The target is a DUF177 domain-containing protein from Porphyromonas, and the sequence used here may be just one domain of it. The site is a hydrophobic stretch of helix and the loop that follows it, bordered by many acidic side chains.

Target sequence: MNAYTISFKSIKQDEETFEFPLDSGFWKRQESDEILDGDVMAIVHVAHGAGGTFELELDFQGTVSVACHRCTAPLTVDVDSVSELVVKYGDEYLDNGDDLIIIPEREGTLDLSEIMYELVLFSLPFTCKHPIDECNPEMLKYLAGSEEAEEDADEWEVDEE

The starting design is a 63-residue minibinder: NKPSKRELYLLALYMVEKHKIMYKIDLEAMREAGASEAAIEETREMWERRIRRAQFMARKNKQ

Here is the predicted structure of the unmutated complex.
């Protein structure tokens, strides 16, 4: 049982809040090539819903480190997103990837690790770039012209440039 | 500051295709390493779930 698990059987109040720090250890355990590192606080608000459901609101705030899509050097990106899930009891565990998760009532627990990782991932910009003056100058040459990129990538086999 | 709905859509589409590729690579590596059928099935279920979530996010952000 890891530190990112909620026990729904233990929630006796109408609403309860959980805090999960998503630190360097968390991101390393995900083994992601998309998110290299981060310091994100996940605040998960759980409320009892209709029909014995649990309504989760997951608030993610902090930063992550990704590879710049222009120069590949590390880039810090702000995280500020809110996501919603519904958890309900059923016969067996079921997570189809949508916003509804079914858990067995016998255990009544849900490990949020994979879900939180993916919710942060899907909140990021599609293209993450430094301001152009902070990028690796060699990569800027490839973006500026094809002839110059050929020149840098290949040896001088062609006199035309 | 915050990604536009279109940027979230494009990211989700990218991740659908990336997850499909990683699914194949990961399962092939496991078979070559002689992993048990139970471990292979668990990994298959994980990747299928990740692909479905990316598809859901794409639909959610499609405009």
């Amino acid at each position: 049982m890891n530190a990112y698990t909620i026990s729904f059987k233990s929630i006796k109040q109408d609403e309860e809040t959980f805090e999960f720090p998503l630190d360097s250890g968390f991101w390393k355990r995900q083994e992601s090539d998309e998110i290299l590192d981060g310091d994100v606080m996940a605040i998960v608000h759980v409320a009892h819903g209709a029909g014995g459901t649990f309504e989760l609101e997951l608030d993610f705030q902090g930063t992550v480190s990704v590879a710049c899509h222009r120069c590949t050097a590390p880039l810090t990106v702000d995280v500020d997103s809110v996501s919603e899930l519904v958890v309900k009891y059923g016969d067996e565990y079921l997570d189809n990837g949508d916003d509804l998760i079914i858990i067995p009532e016998r255990e009544g627990t849900l490990d949020l690790s994979e879900i939180m990782y993916e919710l942060v991932l899907f909140s990021l910009p599609f293209t993450c770039k430094h301001p152009i003056d902070e990028c690796n100058p060699e990569m800027l040459k490839y973006l500026a012209g094809s002839e110059e990129a050929e020149e840098d990538a290949d040896e001088w086999e062609v006199d035309e440039e | 500051n915050k990604p536009s709905k279109r940027e979230l859509y494009l990211l989700a589409l990218y991740m659908v295709e990336k997850h499909k590729i990683m699914y194949k690579i990961d399962l092939e590596a496991m078979r070559e390493a002689g992993a048990s059928e139970a471990a292979i099935e668990e990994t298959r279920e994980m990747w299928e779930r990740r692909i479905r979530r990316a598809q859901f996010m794409a639909r959610k952000n499609k405009q």

On the target, the hydrophobic stretch includes F122, L124, P125 and F126. The acidic residues include D33 and E34 in one loop, D95, D98 and D99 in another, D80 on a strand, and the helical E114 and E118. The binder's N-terminal loop and first helix lie along the hydrophobic stretch, while its second helix faces the target's D95 loop and the helix bearing E118 and F122.

All the structures and effects on binding described here come from computation, and none has been measured. Each variant is made from, and compared with, the best design up to that point, which I'll call the working design.

Variant 1 is R53->S, in the binder's second helix, and it is predicted to bind far worse. The arginine forms salt bridges with target D95 and E118 and lies against G97 and F122. With serine, the binder cannot be placed reliably on the target, so there are no new contacts to interpret. A short, neutral side chain presumably cannot span the acidic loop and the helix as arginine does.

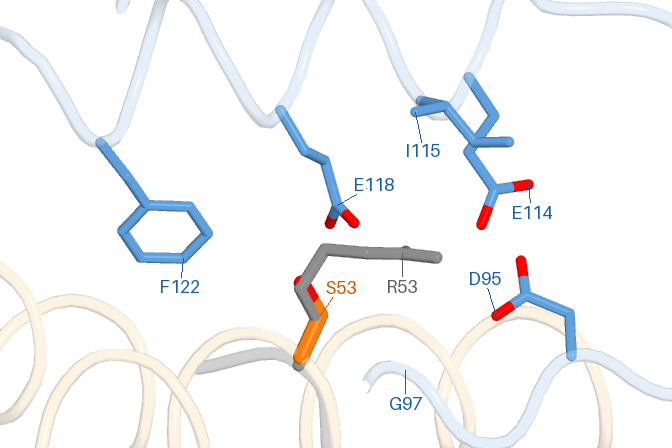
R53->S laid onto the earlier design's pose, with the old side chain in gray, the new one in orange, and target residues including D95, E118 and F122 in blue. The close-ups each come from a single predicted structure, whose polar contacts are dashed; the discussion ignores those that don't recur across predictions.

Variant 2 makes the substitution F56->Y, a turn further along the same helix. Predicted affinity is much lower. The phenylalanine rests against target D98 and D99, whereas the tyrosine version has no dependable binding geometry. Only a hydroxyl has been added, and it may be hard to fit or to keep solvated against this loop, but the contacts do not explain so large a loss.

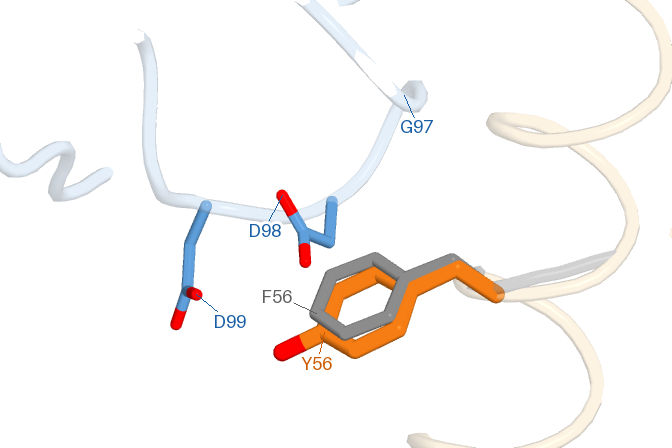
F56->Y laid onto the earlier design's pose, beside target G97, D98 and D99.

With A12->M in the first helix, variant 3 is expected to be a far weaker binder. The alanine's methyl group touches target F122, and once methionine replaces it the modelled complex becomes uncertain. When an alanine is already in contact with the other protein, there is often no room for anything longer, so crowding is the likely cause.

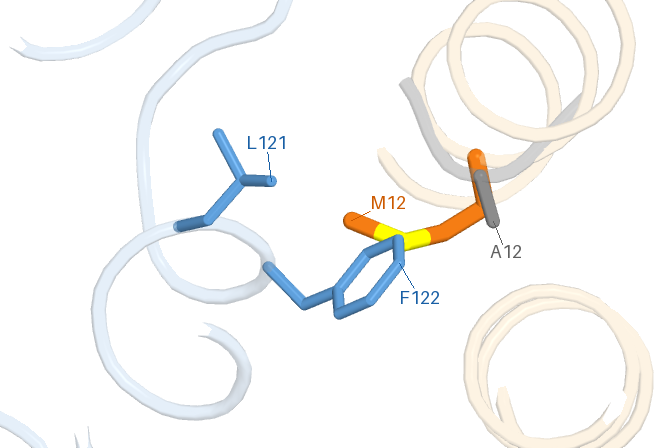
A12->M laid onto the earlier design's pose, with target L121 and F122.

Variant 4, M15->R in the first helix, is predicted to bind much worse. The methionine lies against both E34 and F122 of the target. Arginine could in principle pair with E34, but no convincing bound arrangement emerges. My reading is that a nearby acid does not make up for putting a charge where a nonpolar side chain covers an aromatic ring.

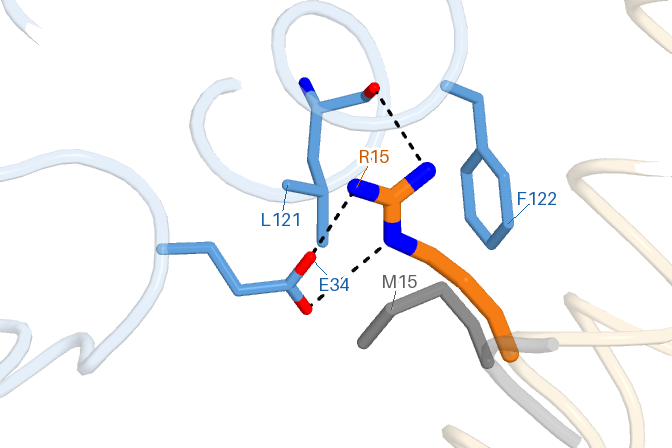
M15->R with target E34, L121 and F122.

Variant 5 combines P3->R in the binder's N-terminal loop with L10->E in its first helix, and predicted affinity is far lower. In the working design, P3 sits against target L124 and P125, and L10 against F126. The variant's placement is too uncertain to say what replaces those contacts. Both substitutions bring charge to a hydrophobic surface, and either or both could be responsible.

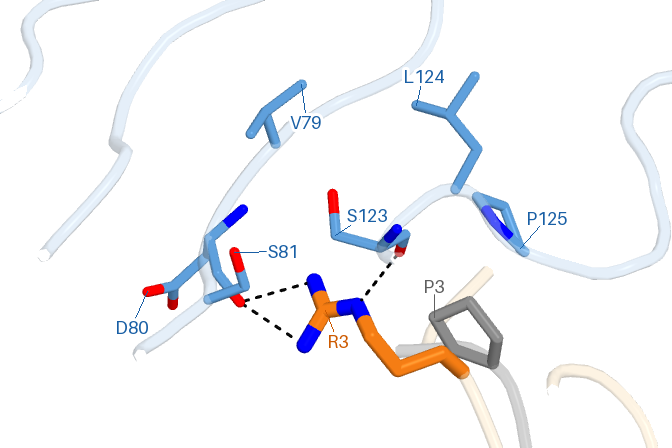
P3->R among target residues including D80, L124 and P125.

Variant 6 carries R53->Y and is expected to be a much weaker binder. It yields no trustworthy model of the complex. Tyrosine offers bulk and a hydrogen-bonding group, but it cannot reproduce the arginine's salt bridges to target D95 and E118. Taken with the serine result, this suggests that simply filling the space is not enough.

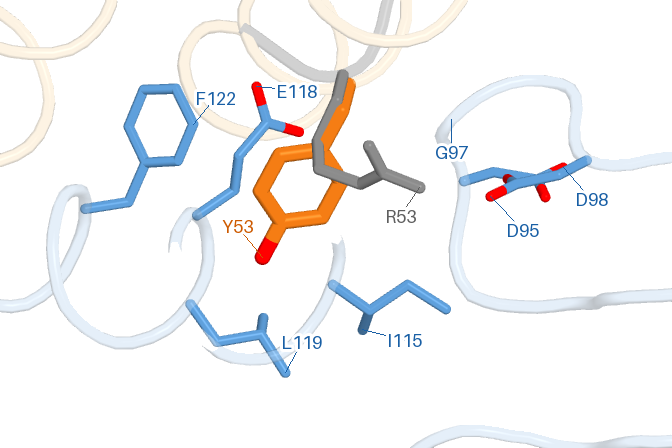
R53->Y laid onto the earlier design's pose, with target residues including D95, G97, E118 and F122.

In variant 7, the substitution is A54->I in the second helix, and the design is predicted to bind far worse. Like binder A12, this alanine touches target F122, and with isoleucine the binder has no well-defined position. The larger, branched side chain probably keeps the helix from approaching the ring closely.

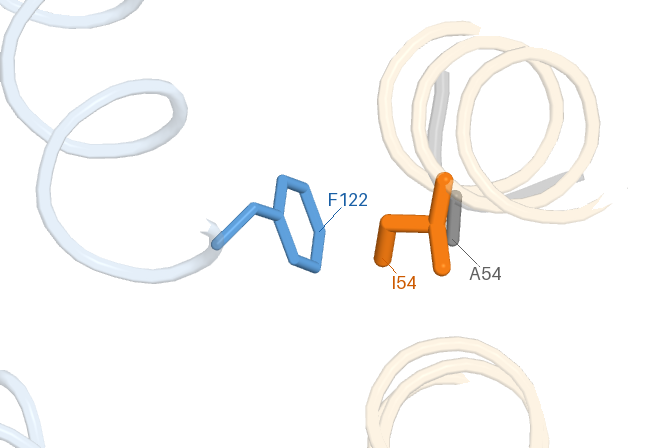
A54->I next to target F122.

Variant 8 introduces M57->F in the second helix, and predicted affinity is higher. Methionine contacts only target F122, while phenylalanine keeps that contact and also reaches L119. A broad, rigid ring seems to cover this hydrophobic face of the target helix more fully than a flexible chain does. This variant replaces the starting sequence as the working design.

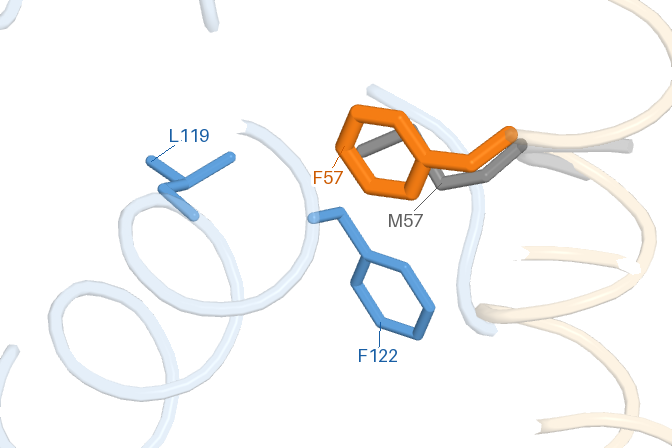
M57->F with target L119 and F122.

Variant 9 pairs K2->Q in the N-terminal loop with Y23->K in the first helix. It is expected to be a stronger binder. Binder K2 forms a salt bridge with target D80 in the starting model, but in the working design it merely rests against that residue. Glutamine instead makes a hydrogen bond to the D80 backbone. Position 23 has no persistent contact with the target as either tyrosine or lysine. The new hydrogen bond is a plausible explanation, but neither substitution is tested alone, so neither can take the credit. Both are carried forward.

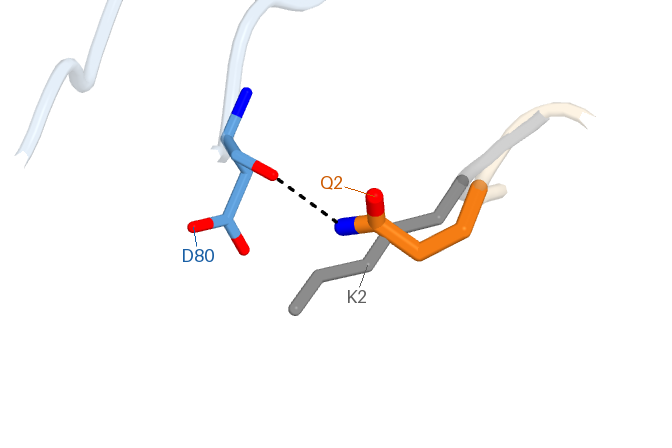
K2->Q beside target D80.

Variant 10 is Y14->F in the first helix, and it is predicted to bind worse. In the current working design, the tyrosine ring lies against target F126 and its hydroxyl forms a hydrogen bond with E34. Phenylalanine preserves the ring contact but cannot make the hydrogen bond. Elsewhere, binder E7 loses touch with target P125, and binder M15 with target L121. The hydroxyl may therefore help to seat the whole helix.

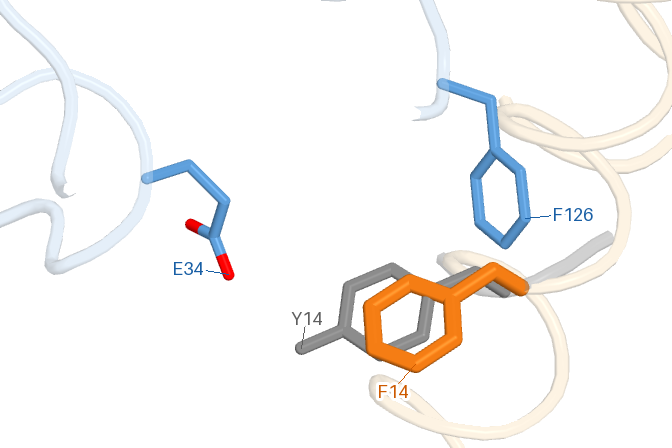
Y14->F with target E34 and F126.

Variant 11 puts L8->M together with Y14->F, both in the first helix, and predicted affinity is much lower. Methionine touches target S123 just as leucine does, and F14 again keeps F126 while giving up the bond to E34. Binder M15 loses target L121, and this time binder L11 also loses F122. Since the drop is larger than for Y14->F alone, L8->M appears to add a cost in this combination, perhaps by shifting how the helix sits on the hydrophobic stretch.

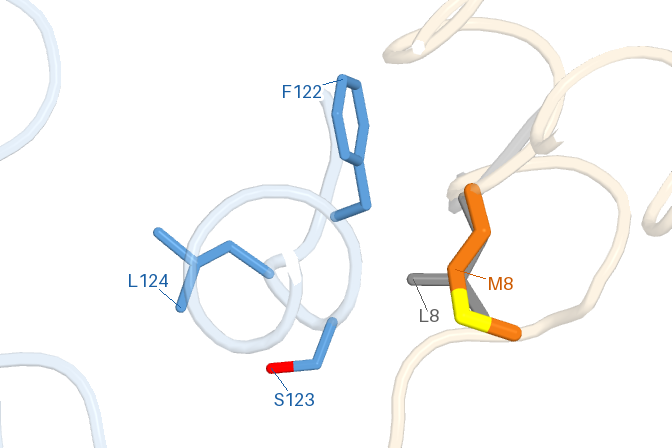
L8->M with target F122, S123 and L124.

With P3->M in the N-terminal loop and M15->L in the first helix, variant 12 is expected to be a far weaker binder. In the working design, P3 meets target L124 and P125, and M15 meets E34, L121 and F122. The variant does not settle into a credible complex. Both replacements are nonpolar, so hydrophobicity alone seems insufficient at one or both positions. Losing proline's rigidity could matter, as could trading methionine's reach for a branched chain, but the effects cannot be separated.

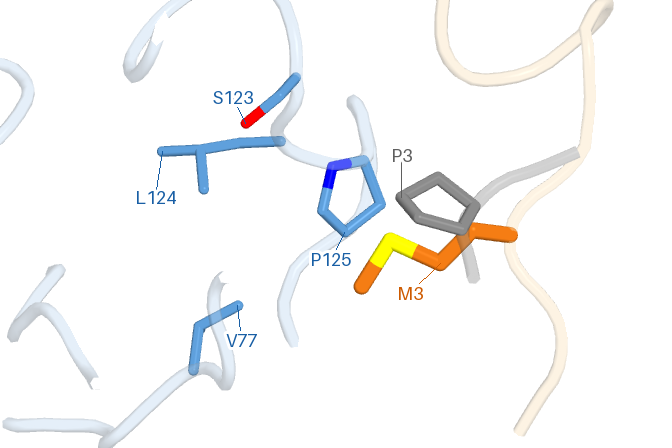
P3->M laid onto the earlier design's pose, with target V77, S123, L124 and P125.

Variant 13, R53->M, is predicted to bind much worse. At this stage the arginine has its salt bridges with target D95 and E118, along with hydrogen bonds to the backbone of G97 and D98. Methionine resembles arginine's nonpolar stem but can make none of those polar interactions, and its binding mode is unresolved. Serine, tyrosine and methionine differ widely in size and shape, so their shared outcome points to the missing charged guanidinium group.

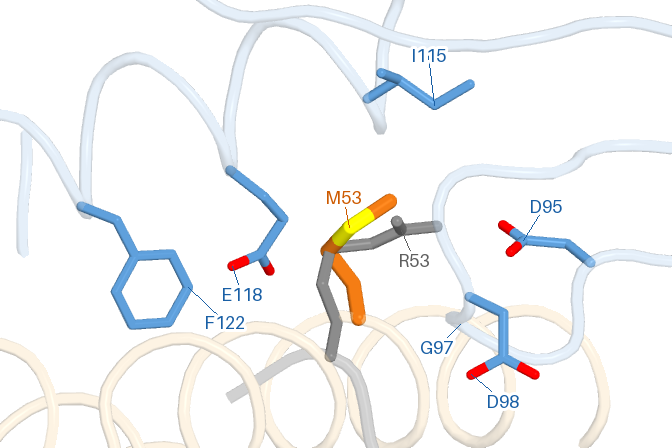
R53->M with target residues including D95, G97, D98 and E118.

For variant 14, L11->W in the first helix, predicted affinity is lower. Leucine nestles among target F122, L124 and F126. Tryptophan keeps F122 and F126, reaches E34 and donates a hydrogen bond to the L121 backbone, but it gives up L124. Binder E7 also loses its contact with target P125 and its hydrogen bonds to the backbone of F126 and T127. The large ring probably nudges the target loop away from the start of the binder helix, which shows why new local contacts have to be weighed against losses nearby.

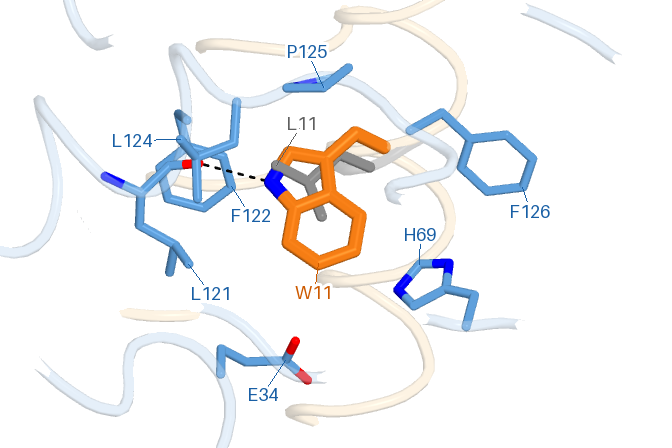
L11->W among target residues including E34, L121, F122, L124 and F126.

Variant 15 makes the substitution E28->K, further along the first helix, and predicted affinity is essentially unchanged. Neither side chain has a lasting contact with the target. Added positive charge might seem useful against such an acidic partner, but this position is apparently too distant to matter. The working design keeps E28.

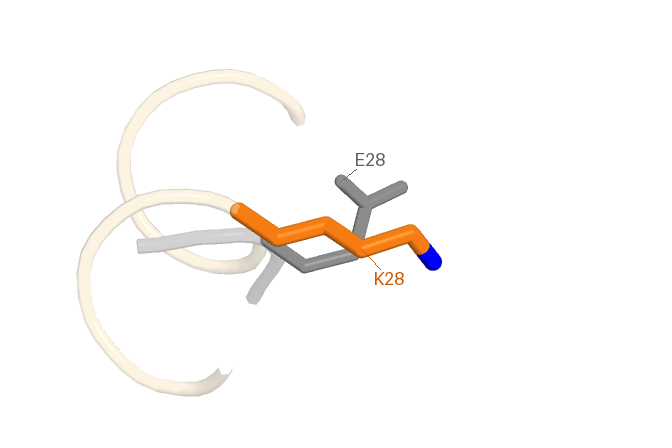
E28->K, with no target residue close enough to be drawn.

Variant 16 carries M46->R in the second helix and is predicted to bind better. Neither methionine nor arginine engages the target consistently. The contact that is gained lies elsewhere, a hydrogen bond between binder E7 and target T127. Longer-range attraction to acidic target residues such as E114 could contribute, though the contacts offer no direct explanation. The substitution is kept.

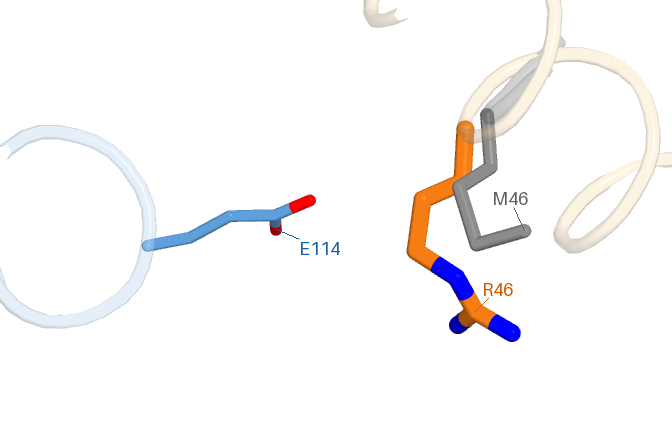
M46->R with target E114.

That makes variant 16 the best design overall. It carries K2->Q, Y23->K, M46->R and M57->F, and is expected to be a much stronger binder than the starting design.

Final sequence: NQPSKRELYLLALYMVEKHKIMKKIDLEAMREAGASEAAIEETRERWERRIRRAQFFARKNKQ

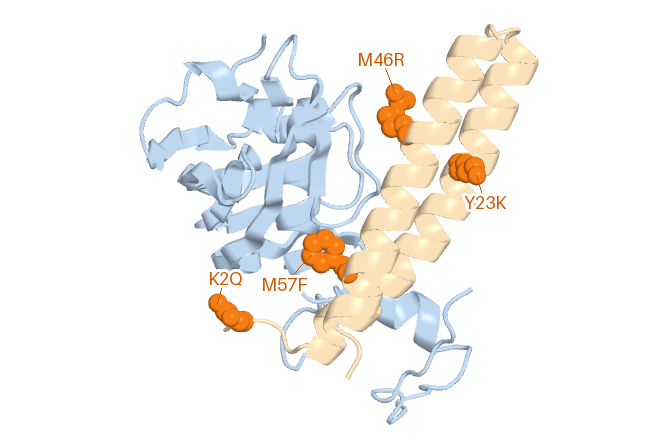
The whole final complex, with the target in pale blue, the binder in pale orange, and the side chains that differ from the start as orange spheres.

For this target, the predictions favor a closely fitted hydrophobic center around F122. On the binder, that means alanine at 12 and 54, leucine at 11, methionine at 15, and a phenylalanine at 57 that also reaches target L119. Binder P3, L8 and L10 extend the nonpolar contact along target S123 to F126, although they were only changed alongside other positions. Tyrosine is preferred at 14, where it can both touch target F126 and hydrogen bond to E34, while phenylalanine is preferred at 56.

Around that center, the predictions favor polar groups placed to meet the target's acids and exposed backbone. The clearest case is arginine at binder position 53, linking target D95 and E118. In the final model, binder K18 also pairs with target D33 and E34, R49 with E114 and E118, and R50 with E114. Binder Q2, E7 and R52 make hydrogen bonds to the target backbone. None of these supporting positions was tested on its own. Arginine at 46 is favored too, despite having no stable partner.

The changes to avoid, going by the predictions, are removing the arginine at 53, adding bulk at 11, 12 or 54, bringing charge onto the hydrophobic stretch, and either dropping the hydroxyl at 14 or adding one at 56.